The binder covers a mostly helical surface on the core-binding (CB) domain-containing protein of Streptomyces rapamycinicus. A helix near the start of the sequence presents small and hydrophobic side chains followed by charged ones, and nearby loops and helical turns add proline, arginine and acidic residues.

Target sequence: MGPGLALSVFVTALSEKWPVLERHERAAEWLQIGLDLGRAPRTIDAYARGLSEFLLACERDGIDPEGANRSHVASFVGELRTQLPLPVR

Starting antibody Fv: VH: EVKLVESGGGLVQPGGSLKLSCATSGFTFSKAILYWVRQNSEKRLEWVAFINNKGSRIFYADIVKGRFTISRDNAKNTLYLQMSRLKSEDTAMYYCTRIEVRISDEDVQIVGFSDWGQGTLVTVSA VL: DIQMTQTTSSLSASLGDRVTISCRASQDIRNKLNWYQQKPDGTVKLLIFYTSDLYSGVPSRFSGSGSGTDYSLTISNLEQEDIATYFCQQYYGDTWTFGGGTKLEIL

Modelled complex:
Amino acid sequence: MGPGLALSVFVTALSEKWPVLERHERAAEWLQIGLDLGRAPRTIDAYARGLSEFLLACERDGIDPEGANRSHVASFVGELRTQLPLPVR
Amino acid sequence: EVKLVESGGGLVQPGGSLKLSCATSGFTFSKAILYWVRQNSEKRLEWVAFINNKGSRIFYADIVKGRFTISRDNAKNTLYLQMSRLKSEDTAMYYCTRIEVRISDEDVQIVGFSDWGQGTLVTVSA
Amino acid sequence: DIQMTQTTSSLSASLGDRVTISCRASQDIRNKLNWYQQKPDGTVKLLIFYTSDLYSGVPSRFSGSGSGTDYSLTISNLEQEDIATYFCQQYYGDTWTFGGGTKLEIL
């Protein structure tokens, strides 16, 4: 069973503004789950921007985001952007 | 006015092939998320295949996987379904549909199958 | 897959009546439930999405309710054009599935 249809629709809708989400289906799923659970900020733009910046940094550095930031990547990306210092590595 | 018009249905022998087309107008096709949905002789509705706006995400119902191919031609505003190795259980009315999604700062809302064509009948019979 | 059950396959009512069509999911679908109308000529329209949100252009005599596994479509003040088959559909699961439909006839 591939990824769910709802996730594919979700990724398609957001990928016009944040194209990296199209390349990171698992991370997009983290974002969808976080929004459904109500734990994330209610501003999709802030969450999607933070996650997209994290994923782009992972691509540039050759880091697998699933290995580096398991199930909490979507919930903490916005917080990482507001914390100092960034980046340390 | 949104329009979706299916064509290409017909009578075919088991093991045969057909290619369905869905000609569209009244919306920006290149941004559309599209589906094929079928209704069998028992009147049950089943999703068949999904294609996103760019054609970069494509999914099939398990019962058609490996036999059907969905594609789109954004220059012609047309969605296709290539059906191969047809079986009697593929007999159905095939509908072209569009998924509506609404995006706000606070939510991504999947509305649903907001636009349907009139359907094209595929009959697979020995 | 999430099974959607409409136990009433056929329903008869009179003009002006209020009818309720039921739909049950095999698991909680978190209100991700739509209703569709299929006219006798085969034309299909979205009526209600997200359990209770009325789609644009749909008469206010249609309404939806429910939660968890149990959902309903209510049609008040039945009119002749309401002769149709009504399908529920969930979009919570990995695959999207429809109920078997409820055919409404007006006496």
């Amino acid at each position: 069973m591939g990824p769910g249809l709802a996730l594919s629709v979700f990724v398609t809708a957001l990928s016009e503004k944040w194209p990296v989400l199209e390349r990171h289906e698992r991370a997009a799923e983290w974002l969808q789950i976080g929004l459904d659970l109500g734990r994330a900020p209610r501003t999709i733009d802030a969450y999607a921007r933070g996650l997209s910046e994290f994923l782009l940094a992972c691509e540039r550095d050759g880091i697998d985001p699933e290995g580096a930031n398991r199930s909490h990547v979507a919930s903490f990306v916005g917080e990482l952007r507001t914390q100092l210092p960034l980046p340390v590595r | 006015e949104v329009k979706l018009v299916e064509s290409g249905g017909g009578l075919v022998q088991p093991g045969g092939s057909l290619k369905l087309s869905c000609a569209t107008s009244g919306f920006t096709f290149s941004k559309a998320i599209l589906y094929w949905v079928r209704q069998n002789s028992e009147k049950r509705l089943e999703w068949v295949a999904f294609i996103n706006n760019k054609g970069s995400r494509i999914f099939y119902a398990d019962i058609v996987k490996g036999r059907f191919t969905i594609s789109r031609d954004n220059a012609k505003n047309t969605l296709y379904l290539q059906m191969s190795r047809l079986k009697s259980e593929d007999t159905a009315m095939y509908y072209c549909t569009r998924i509506e999604v609404r995006i706000s700062d606070e939510d991504v809302q999947i509305v649903g199958f907001s636009d349907w064509g009139q359907g094209t009948l595929v009959t697979v019979s020995a | 897959d999430i099974q959607m059950t409409q136990t009433t396959s056929s329903l008869s009512a009179s003009l002006g009546d209020r009818v309720t069509i039921s739909c049950r999911a095999s698991q909680d679908i978190r209100n991700k439930l739509n209703w569709y109308q299929q006219k006798p000529d085969g034309t299909v329209k979205l009526l209600i999405f997200y359990t209770s949100d009325l789609y644009s252009g749909v008469p206010s005599r249609f309404s939806g309710s429910g939660s968890g596994t149990d959902y309903s479509l209510t049609i008040s003040n039945l009119e002749q054009e309401d002769i149709a088959t009504y399908f529920c559909q969930q979009y919570y699961g990995d695959t999207w599935t429809f109920g078997g439909g409820t055919k409404l006839e007006i006496l």

Every structure and binding effect described here is computed, not measured. Binder residues carry H: or L: for the heavy or light chain, and unprefixed residues belong to the target. Numbering is sequential along each chain.

## Variant 1

The starting design has no reliable pose, so the contacts of H:Ile33 and H:Tyr35 in CDR-H1 are unknown. Does H:I33L/H:Y35H enhance predicted affinity?

No, it is comparable. Reshaping one hydrophobic side chain and shrinking a ring leaves the pose unresolved, and the starting design stays.

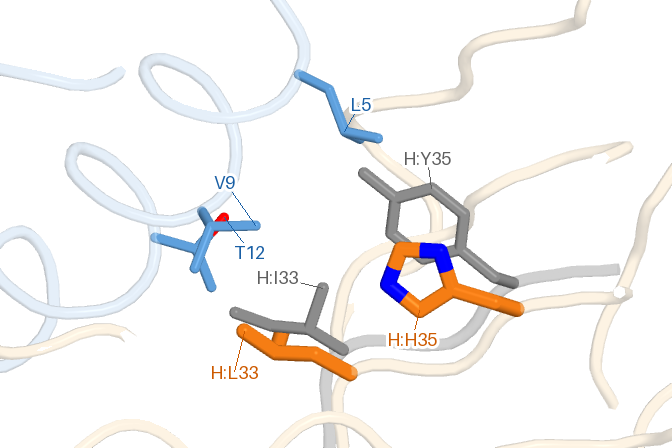
H:I33L/H:Y35H with Leu5, Val9 and Thr12, showing old side chains in gray, new ones in orange and target residues in blue. Dashes in these pictures mark polar contacts in a single prediction; some don't hold up in repeat predictions, and the text doesn't count them.

## Variant 2

H:Phe59 in CDR-H2 and H:Val108 in CDR-H3 likewise have no known partners. With H:F59Y/H:V108A, is the binder expected to hold the target differently?

Yes, it is expected to lose hold. One mutation adds a hydroxyl and the other trims hydrophobic bulk, but no dependable pose explains the loss.

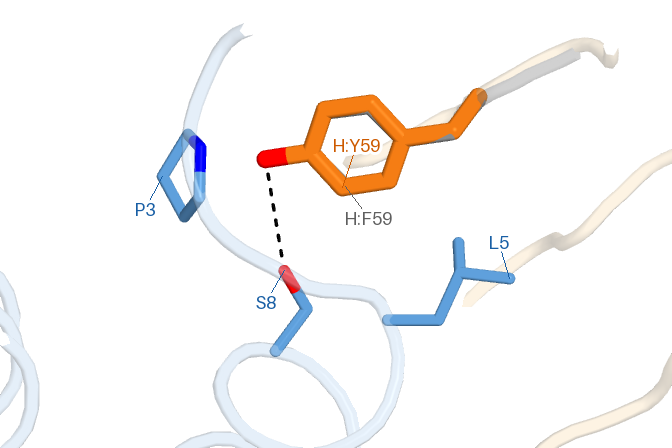
H:F59Y with Pro3, Leu5 and Ser8, the old binder overlaid on the new pose.

## Variant 3

H:I99R/H:I103W/H:S104F replaces three CDR-H3 residues whose contacts are undefined. Does it raise predicted binding?

It doesn't; it lowers it. With an added charge and two large rings, the binder's placement remains uncertain, as does the cause.

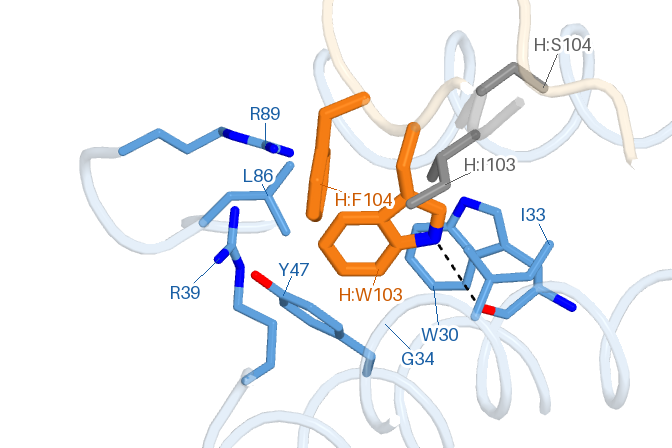
H:I103W/H:S104F with Trp30, Ile33, Arg39 and Tyr47, the old binder overlaid on the new pose.

## Variant 4

H:Asn52 and H:Ser56 in CDR-H2 and L:Asp94 in CDR-L3 have no assignable contacts. What does H:N52Y/H:S56P/L:D94Y do to modelled binding?

It weakens it, again with no trustworthy pose to show why. The starting design is still the best design so far.

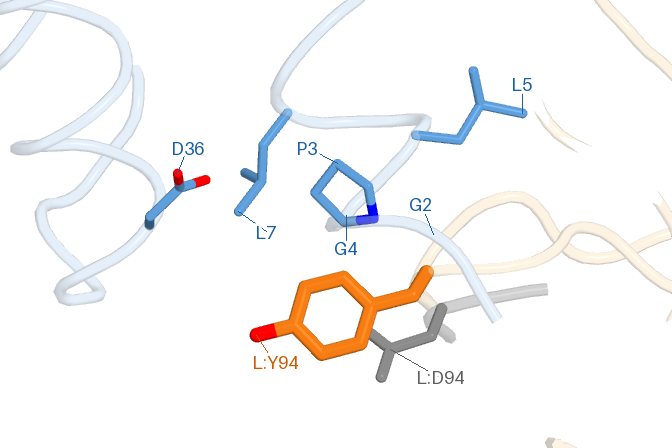
L:D94Y with Pro3, Gly4, Leu5 and Asp36, the old binder overlaid on the new pose.

## Variant 5

H:Val101 and H:Asp107 lie in CDR-H3, their partners unknown. Does H:V101Y/H:D107P show enhanced predicted affinity?

Yes, enhanced, and both mutations are kept. A defined pose appears: H:Tyr101 lies against Val9, Thr12, Ala13 and Glu16 and hydrogen-bonds to Glu16, while H:Pro107 meets Arg42 and Asp45. Tyrosine plausibly spans helical turns that valine cannot. Proline may stiffen the loop, and it removes a negative charge near Asp45.

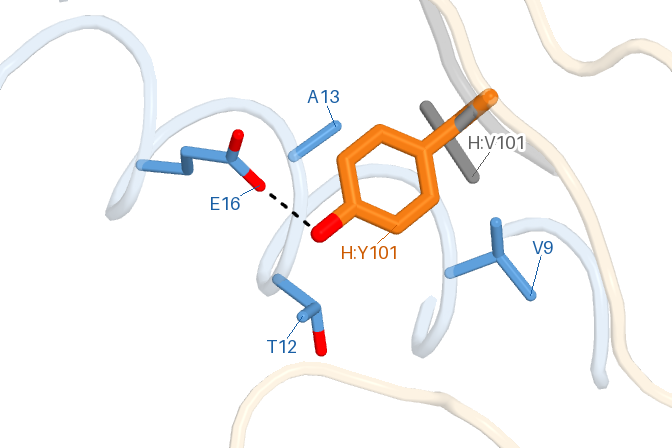
H:V101Y with Val9, Thr12, Ala13 and Glu16, the old binder overlaid on the new pose.

## Variant 6

H:Arg57 in CDR-H2 grazes Ser8 and Gln32, while L:Arg30 and L:Lys32 in CDR-L1 make no lasting contact. Does H:R57S/L:R30S/L:K32Y change the predicted hold?

Yes, the binder holds on better in the model, and all three carry forward. H:Ser57 hydrogen-bonds to Ser8, L:Tyr32 brushes Pro41, and H:Pro107 now rests on Pro41 too. Shedding three largely idle positive charges may also help near the target's arginines.

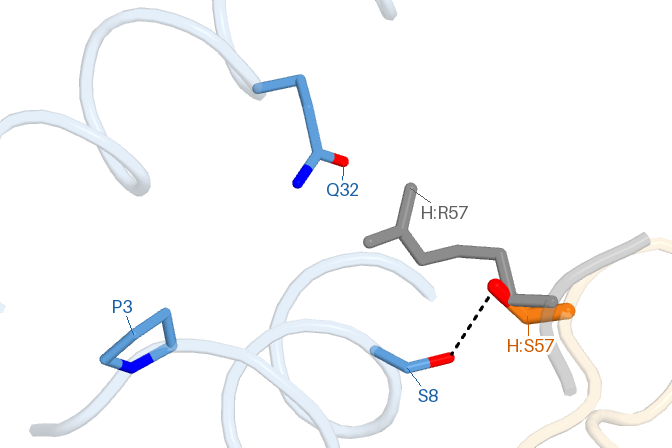
H:R57S with Pro3, Ser8 and Gln32.

## Variant 7

H:Ile103 contacts Ala13, Glu16 and Lys17; H:Pro107 contacts Pro41, Arg42 and Asp45; and L:Trp96 in CDR-L3 covers Leu5, Ala6 and Val9. Does H:I103L/H:P107D/L:W96F raise computed binding?

It doesn't; it lowers it. H:Leu103 keeps the same partners, but H:Asp107 retains only Arg42, and the smaller L:Phe96 misses Val9. H:Val108 also loses its backbone hydrogen bond to Asp45. Reduced packing and an acid near Asp45 are plausible causes.

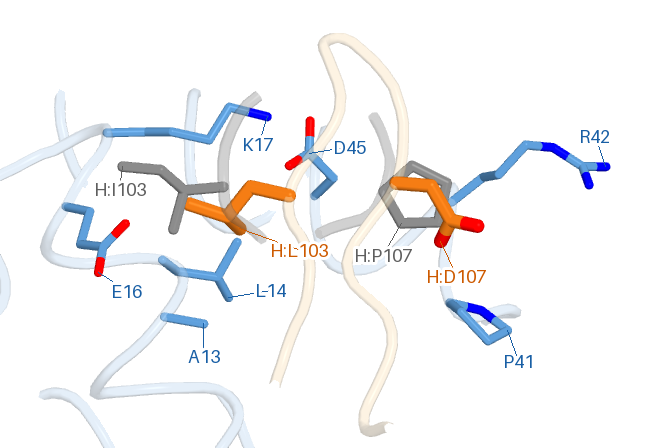
H:I103L/H:P107D with Ala13, Glu16, Lys17, Pro41, Arg42 and Asp45.

## Variant 8

H:Ile99 touches Val9, and H:Tyr101 stretches from Val9 to Glu16. What does H:I99Q/H:Y101V do to predicted binding?

It weakens it. H:Gln99 still meets Val9, whereas H:Val101 reaches only Ala13 and cannot bond to Glu16. That makes the missing tyrosine the likelier cause.

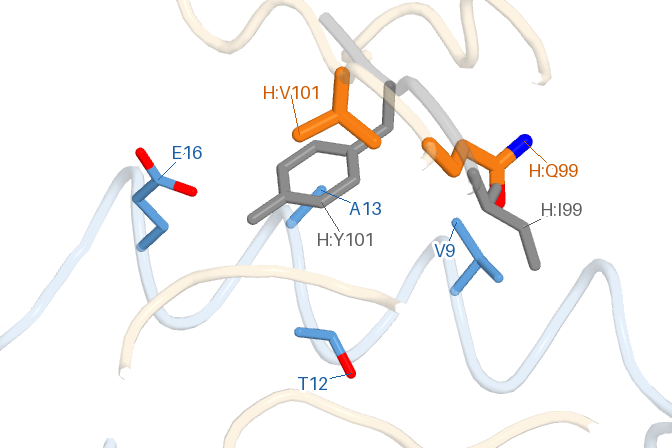
H:I99Q/H:Y101V with Val9, Thr12, Ala13 and Glu16.

## Variant 9

H:Val108 sits against Phe10, Ala13, Leu14 and Lys17, its backbone bonded to Asp45. H:Pro107 covers the Pro41 patch and L:Trp96 the Leu5 patch. Does H:P107F/H:V108N/L:W96V enhance predicted affinity?

No, it is greatly diminished, and the pose becomes unreliable. Freeing the loop, putting an amide among hydrophobic residues and removing a broad ring may together undermine the fit.

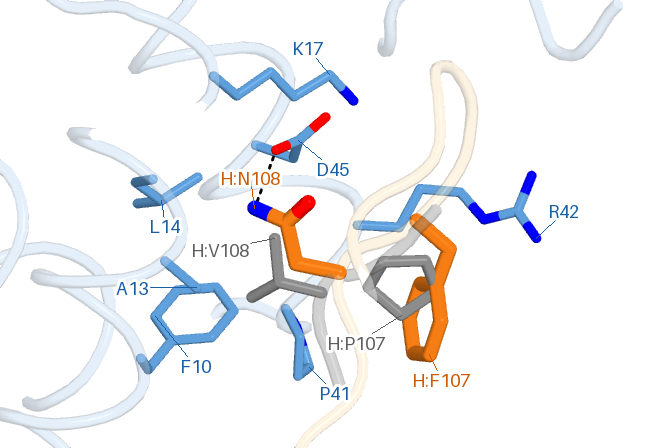
H:P107F/H:V108N with Phe10, Leu14, Pro41, Arg42 and Asp45.

## Variant 10

H:Ser57 hydrogen-bonds to Ser8, and H:Ser104 has no consistent partner. If we swap in H:S57F/H:S104T, does the modelled hold change?

Yes, it improves, giving a new best design so far. H:Phe57 lies across Pro3, Ser8 and Val11, suggesting that ring packing outweighs the lost hydrogen bond. H:Thr104 finds no regular partner. Elsewhere, L:Tyr32 and L:Tyr92 engage Arg39, while some CDR-H3 packing lapses, including H:Tyr101 on Val9.

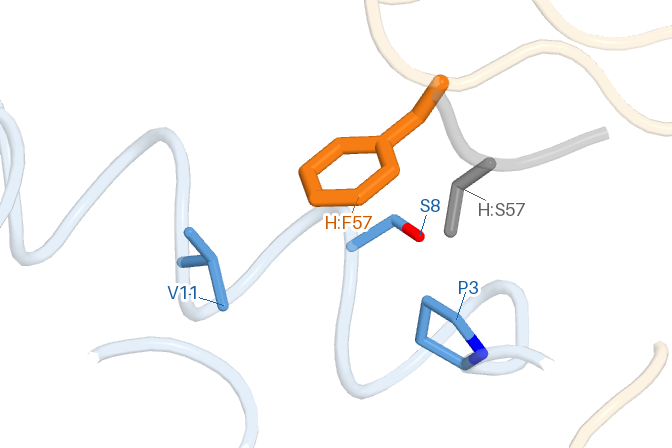
H:S57F with Pro3, Ser8 and Val11.

## Variant 11

H:Phe50 in CDR-H2 covers Leu5, Ser8 and Val9; H:Tyr101 covers Thr12, Ala13 and Glu16; and L:Thr95 in CDR-L3 skims Leu5. Does H:F50Y/H:Y101V/L:T95L raise predicted binding?

It doesn't; it lowers it sharply. H:Tyr50 keeps its packing and adds a hydrogen bond to Ser8, and L:Leu95 still only skims Leu5. H:Val101 again touches just Ala13, which probably contributes, as may the loss of the H:Lys54 salt bridge to Glu22 and of packing against Pro3.

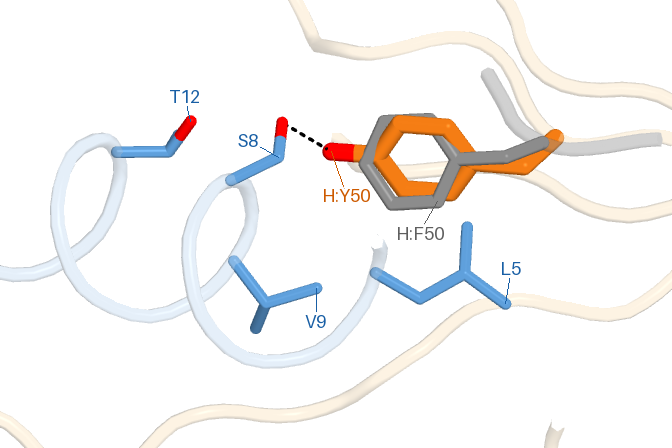
H:F50Y with Leu5, Ser8, Val9 and Thr12.

## Variant 12

H:Ser56 makes no persistent contact, and H:Ile99 rests on Val9. What does H:S56R/H:I99Q do to computed binding?

It strengthens it, and both mutations stay. The long H:Arg56 hydrogen-bonds to the Glu25 backbone, and H:Asn52 and H:Asn53 settle on Thr12, the former with a hydrogen bond. These gains apparently outweigh a fainter Val9 contact from H:Gln99 and several lost H:Val108 contacts. H:I99Q also appears in variant 8, which adds to the suspicion of H:Y101V there.

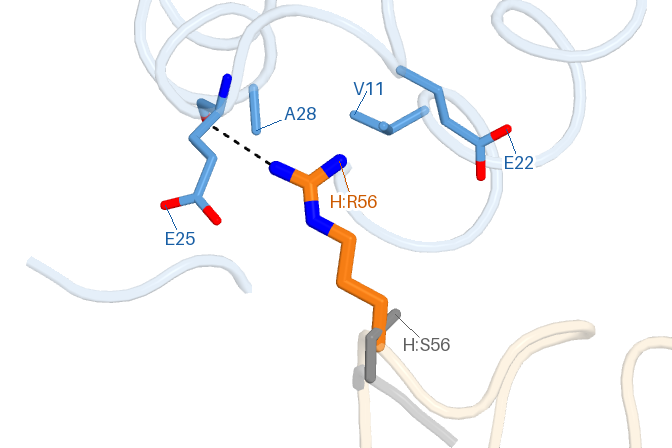
H:S56R with Val11, Glu22, Glu25 and Ala28.

## Variant 13

H:Asn52 and H:Asn53 in CDR-H2 both contact Thr12, and L:Ser30 just reaches Arg39. Does H:N52G/H:N53R/L:S30H enhance predicted affinity over the best design so far?

No, it is much diminished. H:Arg53 keeps Thr12 and forms salt bridges with Glu16 and Glu22, but H:Gly52 and L:His30 lack stable contacts, and binder backbone bonds to Lys17 and Ala6 disappear. Surface salt bridges compete with water and may not repay those losses.

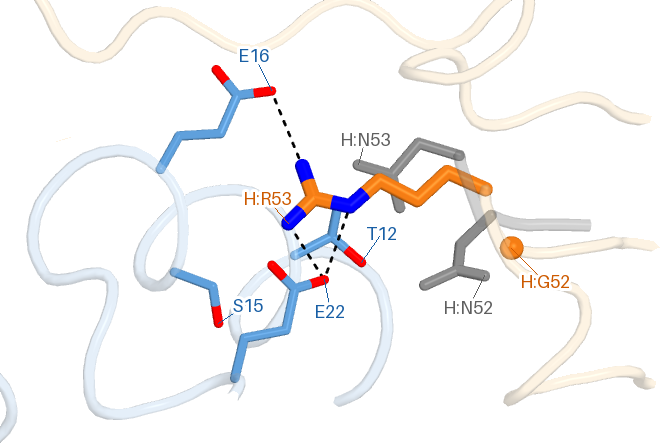
H:N52G/H:N53R with Thr12, Ser15, Glu16 and Glu22.

## Variant 14

H:Phe59 lies over Pro3, Gly4, Leu5 and Ser8, while L:Asn31 in CDR-L1 has no regular partner. With H:F59L/L:N31K, is the binder predicted to hold on differently?

Yes, it loses much of its predicted hold and has no settled pose. Leucine is hydrophobic but may be unable to replace a flat ring here. The added lysine could also contribute.

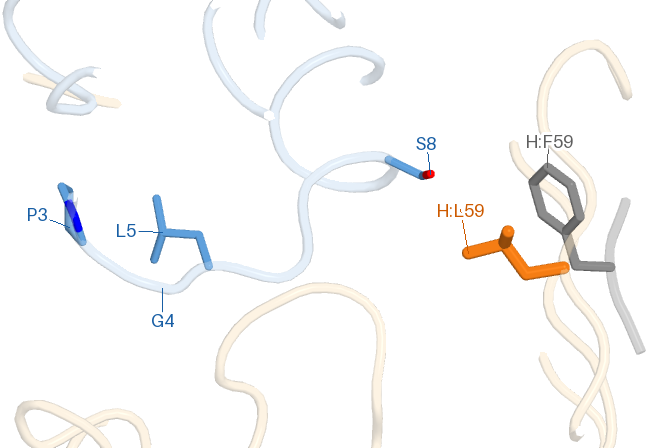
H:F59L with Pro3, Gly4, Leu5 and Ser8.

## Variant 15

L:Tyr32 contacts Phe10 and Arg39, hydrogen-bonding to the latter's backbone. L:Asp94 touches Gly4 and shares a backbone hydrogen bond with Leu5. Does L:Y32M/L:D94H raise modelled binding?

It doesn't; it lowers it greatly. L:His94 preserves the old contacts, but L:Met32, lacking ring and hydroxyl, keeps only Phe10. Losing Arg39 probably hurts, and H:Glu106 now approaches the like-charged Asp45, although it also pairs with Arg49.

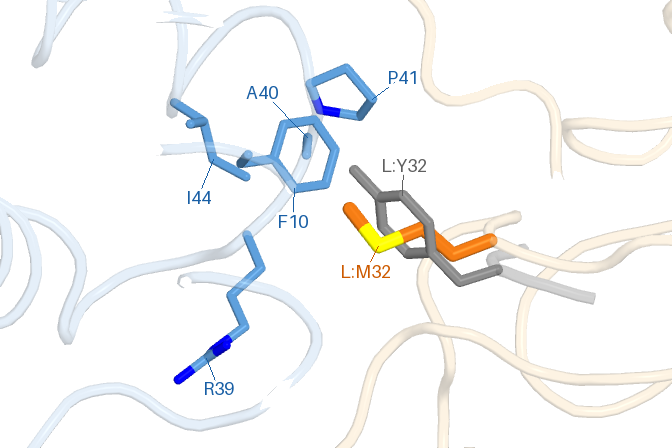
L:Y32M with Phe10, Arg39, Pro41 and Ile44.

## Variant 16

H:Ile33 rests on Val9 and Thr12, and H:Phe57 on Pro3, Ser8 and Val11. What does H:I33D/H:F57K do to predicted binding?

It weakens it severely. H:Asp33 merely grazes Val9 and H:Lys57 grazes Ser8, while H:Phe50 loses packing and H:Asn52 its bond to Thr12. This uncharged stretch of helix probably cannot compensate charged groups for the water they would shed.

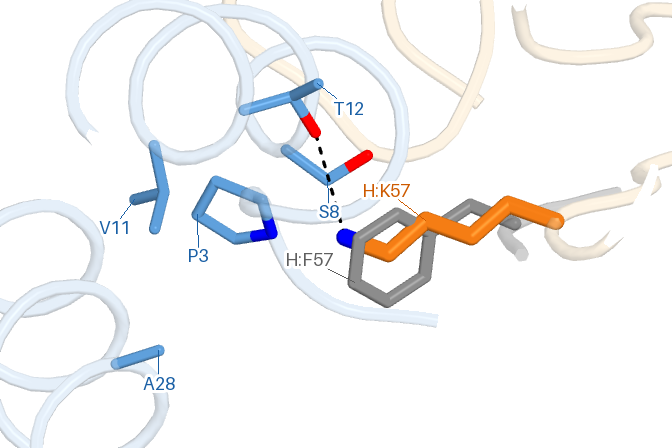
H:F57K with Pro3, Ser8, Val11 and Thr12.

## Variant 17

H:Phe50 and H:Phe59 share Leu5 and Ser8, the first also reaching Val9 and the second Pro3 and Gly4. Does H:F50I/H:F59K enhance predicted affinity?

No, it is greatly diminished, and no dependable pose remains. Removing both rings likely strips the cover from Leu5, echoing variant 14.

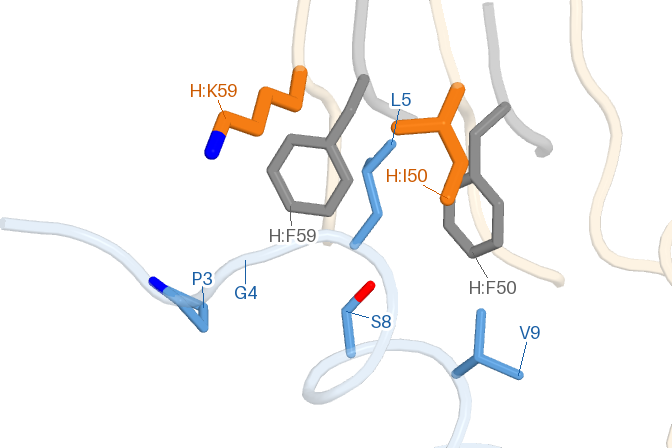
H:F50I/H:F59K with Pro3, Gly4, Leu5, Ser8 and Val9.

## What the target wants

Variant 12 is the best overall and is predicted to bind far better than the start, with a well-defined interface. It carries H:S56R/H:R57F/H:I99Q/H:V101Y/H:S104T/H:D107P/L:R30S/L:K32Y.

Final design: VH: EVKLVESGGGLVQPGGSLKLSCATSGFTFSKAILYWVRQNSEKRLEWVAFINNKGRFIFYADIVKGRFTISRDNAKNTLYLQMSRLKSEDTAMYYCTRQEYRITDEPVQIVGFSDWGQGTLVTVSA VL: DIQMTQTTSSLSASLGDRVTISCRASQDISNYLNWYQQKPDGTVKLLIFYTSDLYSGVPSRFSGSGSGTDYSLTISNLEQEDIATYFCQQYYGDTWTFGGGTKLEIL

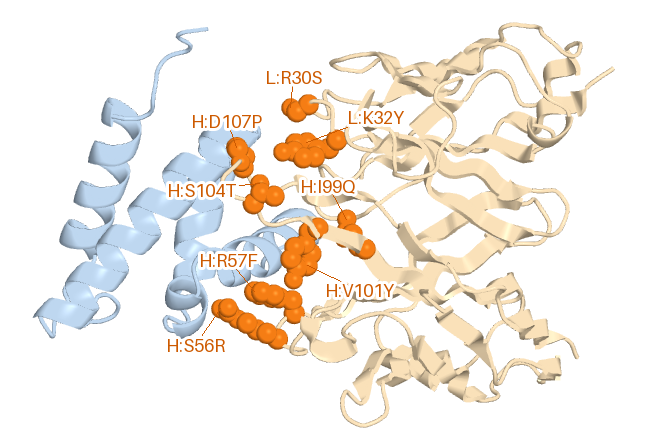
The final complex, with the target pale blue, the binder pale orange and side chains that differ from the start as orange spheres.

Because mutations always come in groups, the role of any one position is inferred. The predictions favor aromatic and hydrophobic cover from Pro3 to Thr12, supplied by H:Phe50, H:Phe57, H:Phe59, L:Trp96 and H:Ile33. They favor tyrosine where a side chain can both pack and hydrogen-bond, as H:Tyr101 does at Glu16 and L:Tyr32 at Arg39. Around these, they favor compact H:Pro107 against Pro41, Arg42 and Asp45, the amide of H:Asn52 on Thr12, and the long H:Arg56 reaching the Glu25 backbone.

The predictions argue against shrinking those rings, placing charges on the uncharged stretch of helix or an acid beside Asp45, and trading established hydrogen bonds for surface salt bridges.